Biochemist: The target is a Streptomyces transferase: MKRSRSVAIRLLTKWRGLQREALTLLSEDQRIHPSAYIHPTAIIGDDVIIGPDVKVHEFTTVRKGSVLCAGAQVGFNCEVTAAFMGEDAVQGHRIGVNRTIIGTRAHLSAKVTVAAINMTTDMRKPDREVIIRTGLGLYRCGTPQFGAVIGDETQTGNNISIGPGVAIGRRCQITSGVAIAIRAIPKDCTVTAPHATEATVRRRRRPFPPNQTIN

The starting minibinder is: MSEILKRYEKAIRELIKKGKYNEALLLAFTMLKDGEFNEFFNEKILEKAERLFEEYLKEVRKRK

Computed backbone of the complex, before any changes:
Amino acid sequence: MKRSRSVAIRLLTKWRGLQREALTLLSEDQRIHPSAYIHPTAIIGDDVIIGPDVKVHEFTTVRKGSVLCAGAQVGFNCEVTAAFMGEDAVQGHRIGVNRTIIGTRAHLSAKVTVAAINMTTDMRKPDREVIIRTGLGLYRCGTPQFGAVIGDETQTGNNISIGPGVAIGRRCQITSGVAIAIRAIPKDCTVTAPHATEATVRRRRRPFPPNQTIN
Amino acid sequence: MSEILKRYEKAIRELIKKGKYNEALLLAFTMLKDGEFNEFFNEKILEKAERLFEEYLKEVRKRK
């Protein structure tokens, strides 16, 4: 087998243990930085760490050990579950990420969804280990649940679907309407969809004639 | 690479000394993320980052 590594395990196992220990030592003002703005309708888990100048907007949930670094922004109605957001990273609106790493200054515009479970015969009992694919090899997560890695400074448009184990390199641009599954995307790439997502505009040929009987 | 590691170490230690424990912790996580994903699971970076995280815990425990 080519190079296999438990990359996601460190973030989901050892590093979470260290995070839990840190949480026993931190006051509330040290767990959630006082300069952060958190809208009253947002739900913040008790094991979440939020940095300075972070903004979390209406009807957003941040849960399950998520870490939001300095200046990160999470807009309206997002799900952030077991995720890491790098400095100044942005989740715009109606975005759902789970067990996902969002790099420094990455910008997810809107309607971006990251799946964390491989398709199985019974989605209630996920049993297929997630494999992170990269240009340097395959990395085993050691768990049936892991979302994606989105590299530093990568930007997306709207309405994007990302499958489990996808690794997107640094400084990529992902145009609206793209679905990405089971692949590695190298740094410095533009990712586009085929024409199927572009509208075709035609003038209406003629209106329905008046008084026409349809039976 | 060595330059980046030195910057992280210095910044984390300075933040701990200033009692900025939230900021120090977040920078330690950033270093771990860089080691795992930007540097393609670089064990040297990861080992150092884990030691700094453990140092963070020890120092915060002593100062509280």

Structural biologist: However plausible they seem, the structures and binding effects here are all computed, not measured.

Biochemist: What does the first trial, F29P in the binder, do?

Structural biologist: F29, in helix 2, rests against target Q19, V67 and F84. With proline, predicted affinity is far lower. No reliable pose emerges, probably because proline both removes the aromatic ring and disrupts the helix.

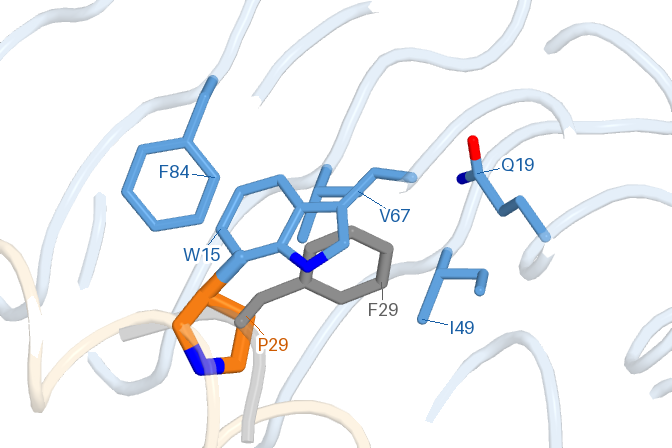
F29P near target Q19, V67 and F84, with the old side chain gray, the new one orange and target residues blue. Dashes in these pictures mark polar contacts in a single prediction; some don't hold up in repeat predictions, and the text doesn't count them.

Biochemist: And L32E, in the same helix?

Structural biologist: L32 touches target W15. Predicted affinity again falls far below the starting design's, and the binder cannot be placed with confidence. A charge is probably costly in these nonpolar surroundings.

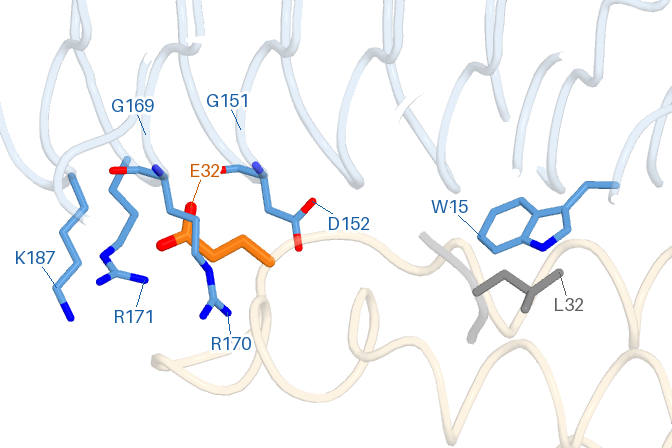
L32E laid onto the earlier pose, with target W15, D152 and R170.

Biochemist: What about F41A?

Structural biologist: F41, in a binder loop, contacts target Y139. Predicted affinity is about the same, so the starting design remains the baseline. Alanine makes no lasting contact, which suggests the ring is dispensable.

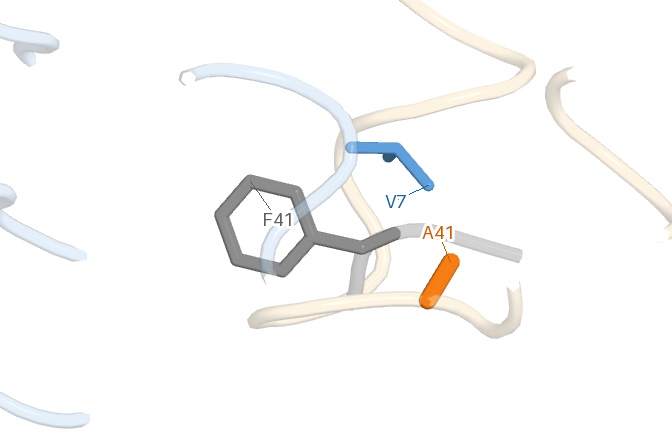
F41A near target V7, with the old binder laid onto the new pose.

Biochemist: How does I45E fare?

Structural biologist: I45, in helix 3, has no steady contact with the target. Predicted affinity is higher, and this becomes the baseline. Glutamate has no steady partner either, although binder F29 gains target L18, and binder L32 trades target W15 for L11. The contacts don't clearly explain the gain.

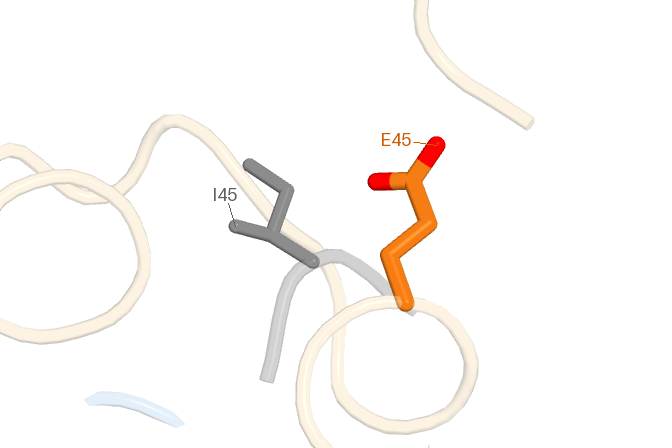
I45E, with no target residue close enough to draw.

Biochemist: What happens with L32D and E36Q together?

Structural biologist: In helix 2, L32 now touches target L11, while E36 lies against target V7 and A8 and hydrogen-bonds to the A8 backbone. The pair gives much lower predicted affinity and no trustworthy pose. An acid at position 32 is again suspect, but the two changes can't be separated.

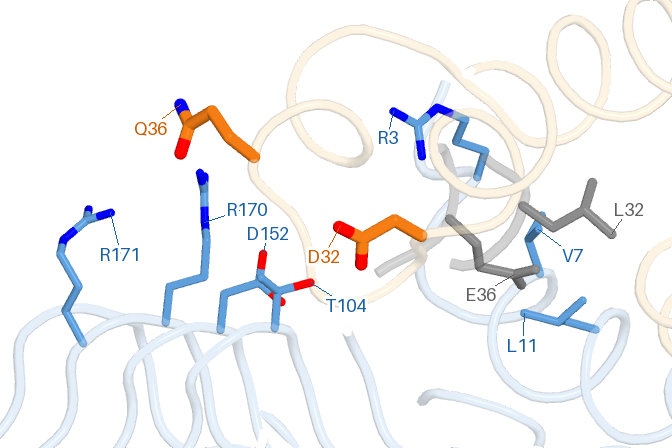
L32D and E36Q laid onto the earlier pose, with target V7, L11 and D152.

Biochemist: And L25K with E50R?

Structural biologist: Binder L25, in helix 2, meets target A22 and L26; E50, in helix 3, forms salt bridges with target R10 and K14. Predicted affinity is far lower, with no dependable pose. Lysine may bury a charge, and arginine may repel the basic pair; either could be responsible.

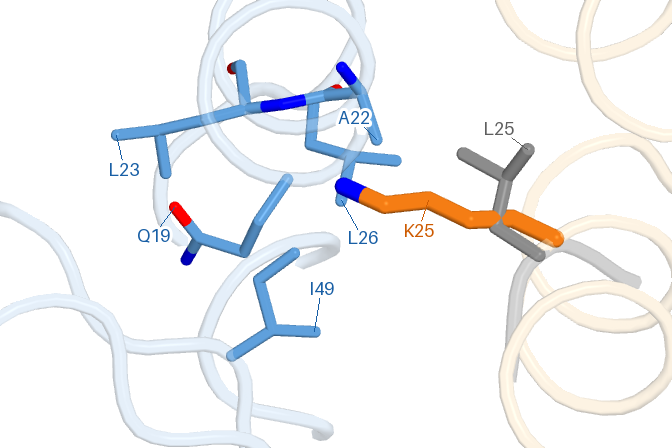
L25K laid onto the earlier pose, with target A22, L26 and I49.

Biochemist: What does L57I do?

Structural biologist: L57, in helix 3, sits against target E21, A22 and L25. Predicted affinity is essentially unchanged, and the baseline stays. Isoleucine loses A22 but keeps the other two, apparently enough for a similar nonpolar side chain.

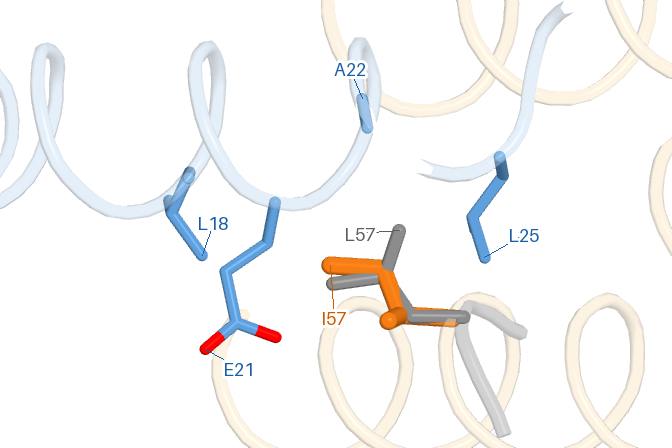
L57I beside target E21, A22 and L25.

Biochemist: How about F37E?

Structural biologist: F37, in helix 2, nestles among target A8, L11, I101 and V149. This change lowers predicted affinity. Glutamate retains only V149 and lies near target D152. Lost nonpolar packing and charge repulsion probably outweigh the hydrogen bonds gained elsewhere.

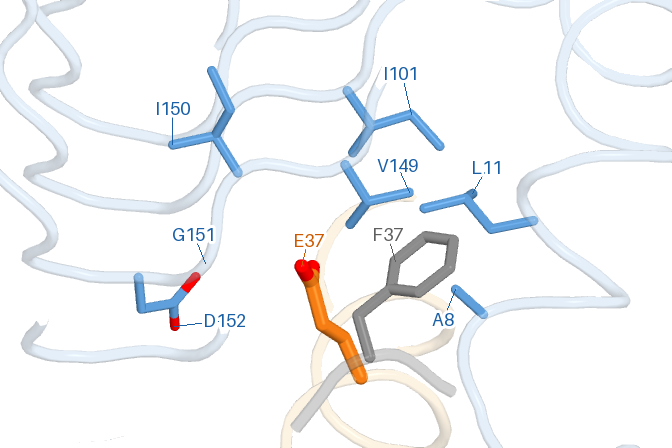
F37E among target A8, L11, I101, V149 and D152.

Biochemist: And K62E?

Structural biologist: K62, late in helix 3, has no regular target partner. Predicted affinity holds about level, so the change isn't kept. Glutamate also finds no partner, and a new contact between binder E39 and target L136 brings no evident benefit.

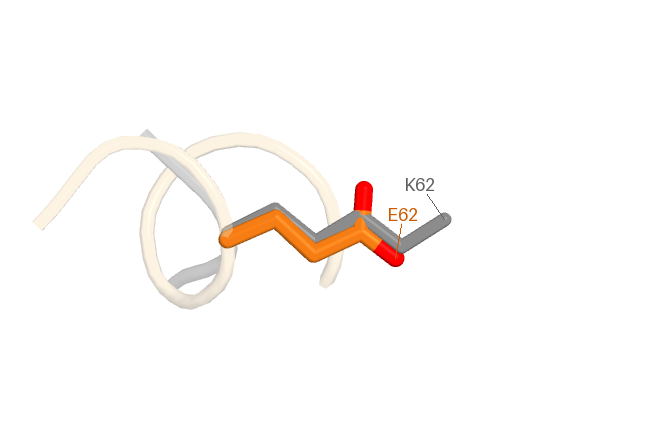
K62E, with no target residue near enough to show.

Biochemist: What comes of K33R?

Structural biologist: K33, in helix 2, leans on target F84, hydrogen-bonds to T104 and forms a salt bridge with D152. Predicted affinity is much lower. Arginine keeps only the salt bridge, the pose shifts, and binder L25, L26 and F29 lose some packing. The site seems to need lysine's shape as well as its charge.

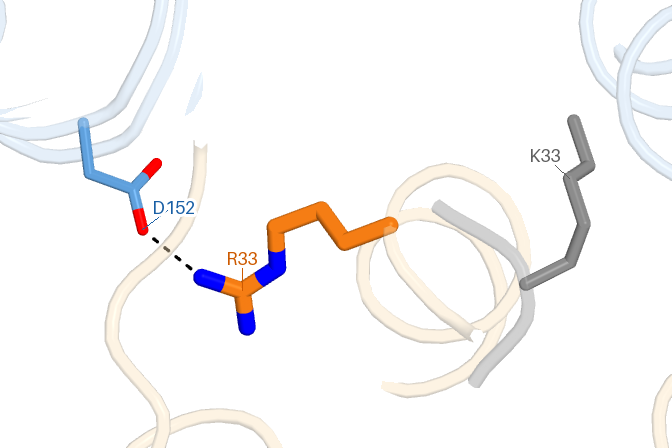
K33R and target D152, with the old binder laid onto the new pose.

Biochemist: What about E36M together with K58E?

Structural biologist: E36 contacts target V7 and A8, including that backbone hydrogen bond; K58, in helix 3, makes no steady contact. Predicted affinity comes out higher, and both changes join I45E in the baseline. Methionine settles against target A8, L11, L12 and W15, while E58 has no steady partner. Binder E43 and L46 also gain contacts, though binder R61 loses its salt bridge to target E21. A flexible nonpolar side chain plausibly suits this greasy patch, but neither change is tested alone.

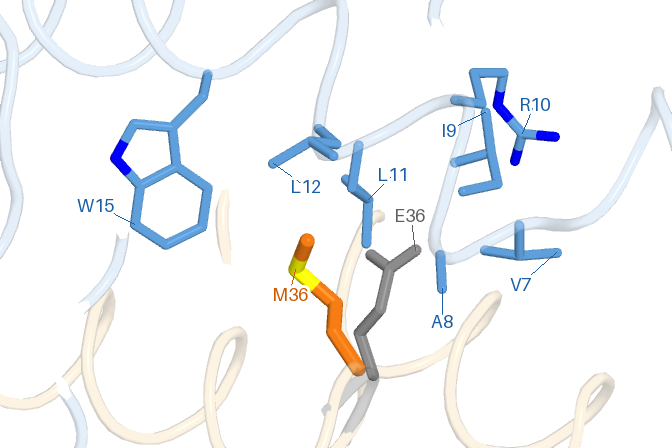
E36M with target A8, L11, L12 and W15.

Biochemist: How does E50D compare with that baseline?

Structural biologist: E50 pairs with target R10 and K14 and touches L11. Aspartate gives lower predicted affinity. Both salt bridges survive, but its packing moves from L11 to K14. Binder M36 also loses target A8, and binder E43 its hydrogen bond to target V7. The shorter side chain may hold its partners at the expense of the neighbouring fit.

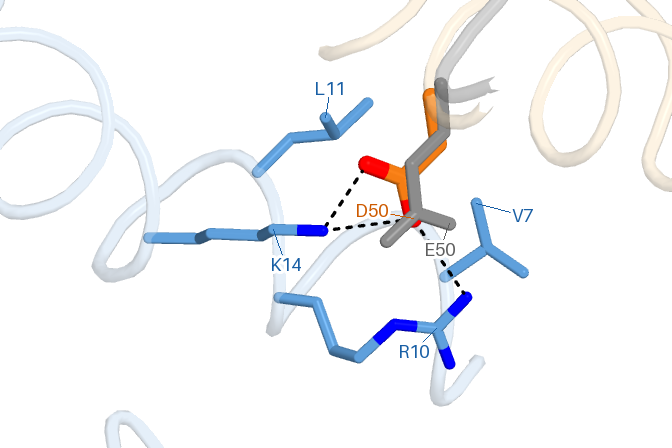
E50D near target R10, L11 and K14.

Biochemist: And the trial combining Y21M and E43W?

Structural biologist: Binder Y21 only grazes target L26 and Q30. E43, in helix 3, touches target V7 and hydrogen-bonds to its backbone. Predicted affinity is far lower. Methionine grazes the same residues, while tryptophan touches V7 without the hydrogen bond. Binder N38 also loses its bond to target D152, though salt bridges form elsewhere. The lost bonds may matter, but neither change can be singled out.

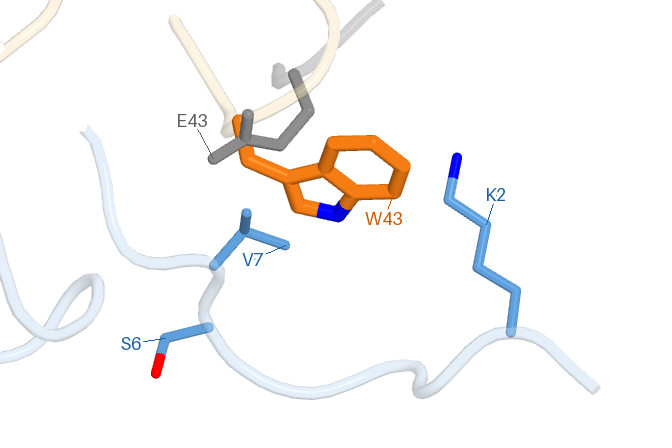
E43W beside target K2, S6 and V7.

Biochemist: What happens with L46I?

Structural biologist: L46, in helix 3, fits against target V7, A8 and L11. Predicted affinity is lower with isoleucine. The A8 contact goes, as do the links from binder N38 to target D152 and binder E50 to target R10. Branching nearer the backbone probably fits less well here.

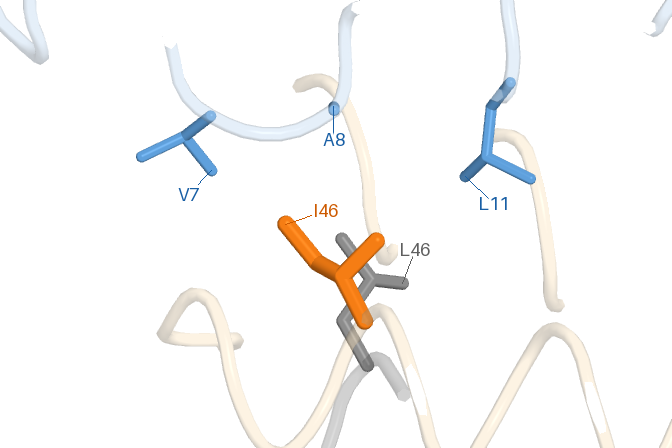
L46I with target V7, A8 and L11.

Biochemist: And F53N?

Structural biologist: F53, in helix 3, lies on target L18. The result is lower predicted affinity. Asparagine scarcely reaches L18, and is probably too small and polar to replace the ring.

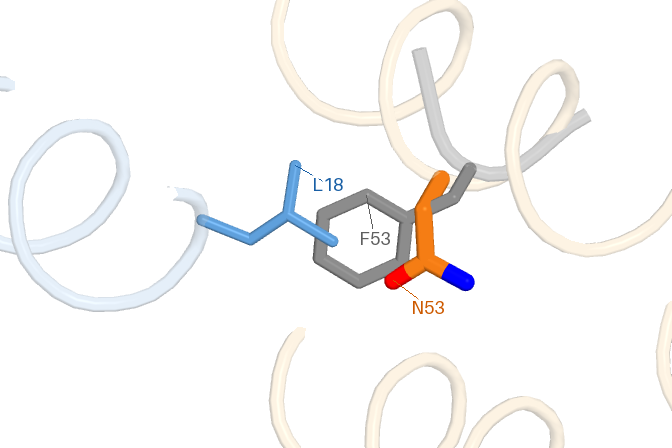
F53N next to target L18.

Biochemist: Which design is best overall?

Structural biologist: The one carrying E36M, I45E and K58E, with a confidently modelled interface and far higher predicted affinity than the start. Its sequence is: MSEILKRYEKAIRELIKKGKYNEALLLAFTMLKDGMFNEFFNEKELEKAERLFEEYLEEVRKRK

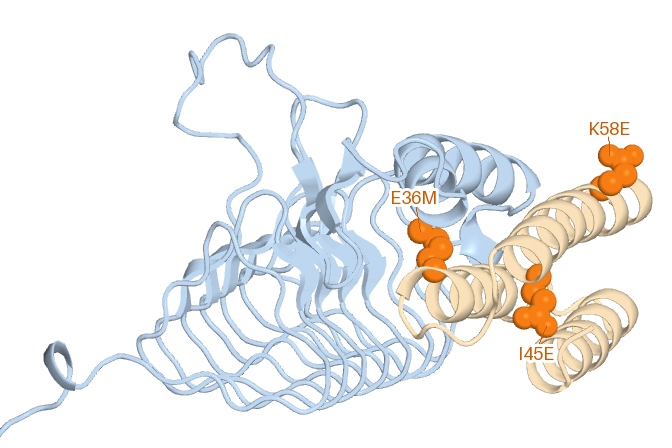
The final complex, with the target pale blue, the binder pale orange and side chains that differ from the start as orange spheres.

Biochemist: So what does this target want from a binder?

Structural biologist: The predictions favor a nonpolar face across helices 2 and 3. Aromatic F29 lies among target W15, L18 and F84, F37 against target I101 and V149, and F53 on target L18. Binder leucines 25, 32 and 46 fill in around them, and M36 covers the target patch around L11 and L12.

They also favor polar side chains of particular reach: lysine at 33 for target T104 and D152, glutamate at 50 for target R10 and K14, and possibly glutamate at 43 for the target V7 backbone. Glutamate is preferred to isoleucine at 45 despite making no steady contact, while 41, 57 and 62 tolerate the changes tried.

They argue against proline at 29, charged or small polar residues on the nonpolar face, and assuming that a conservative change is harmless at 33, 46 or 50.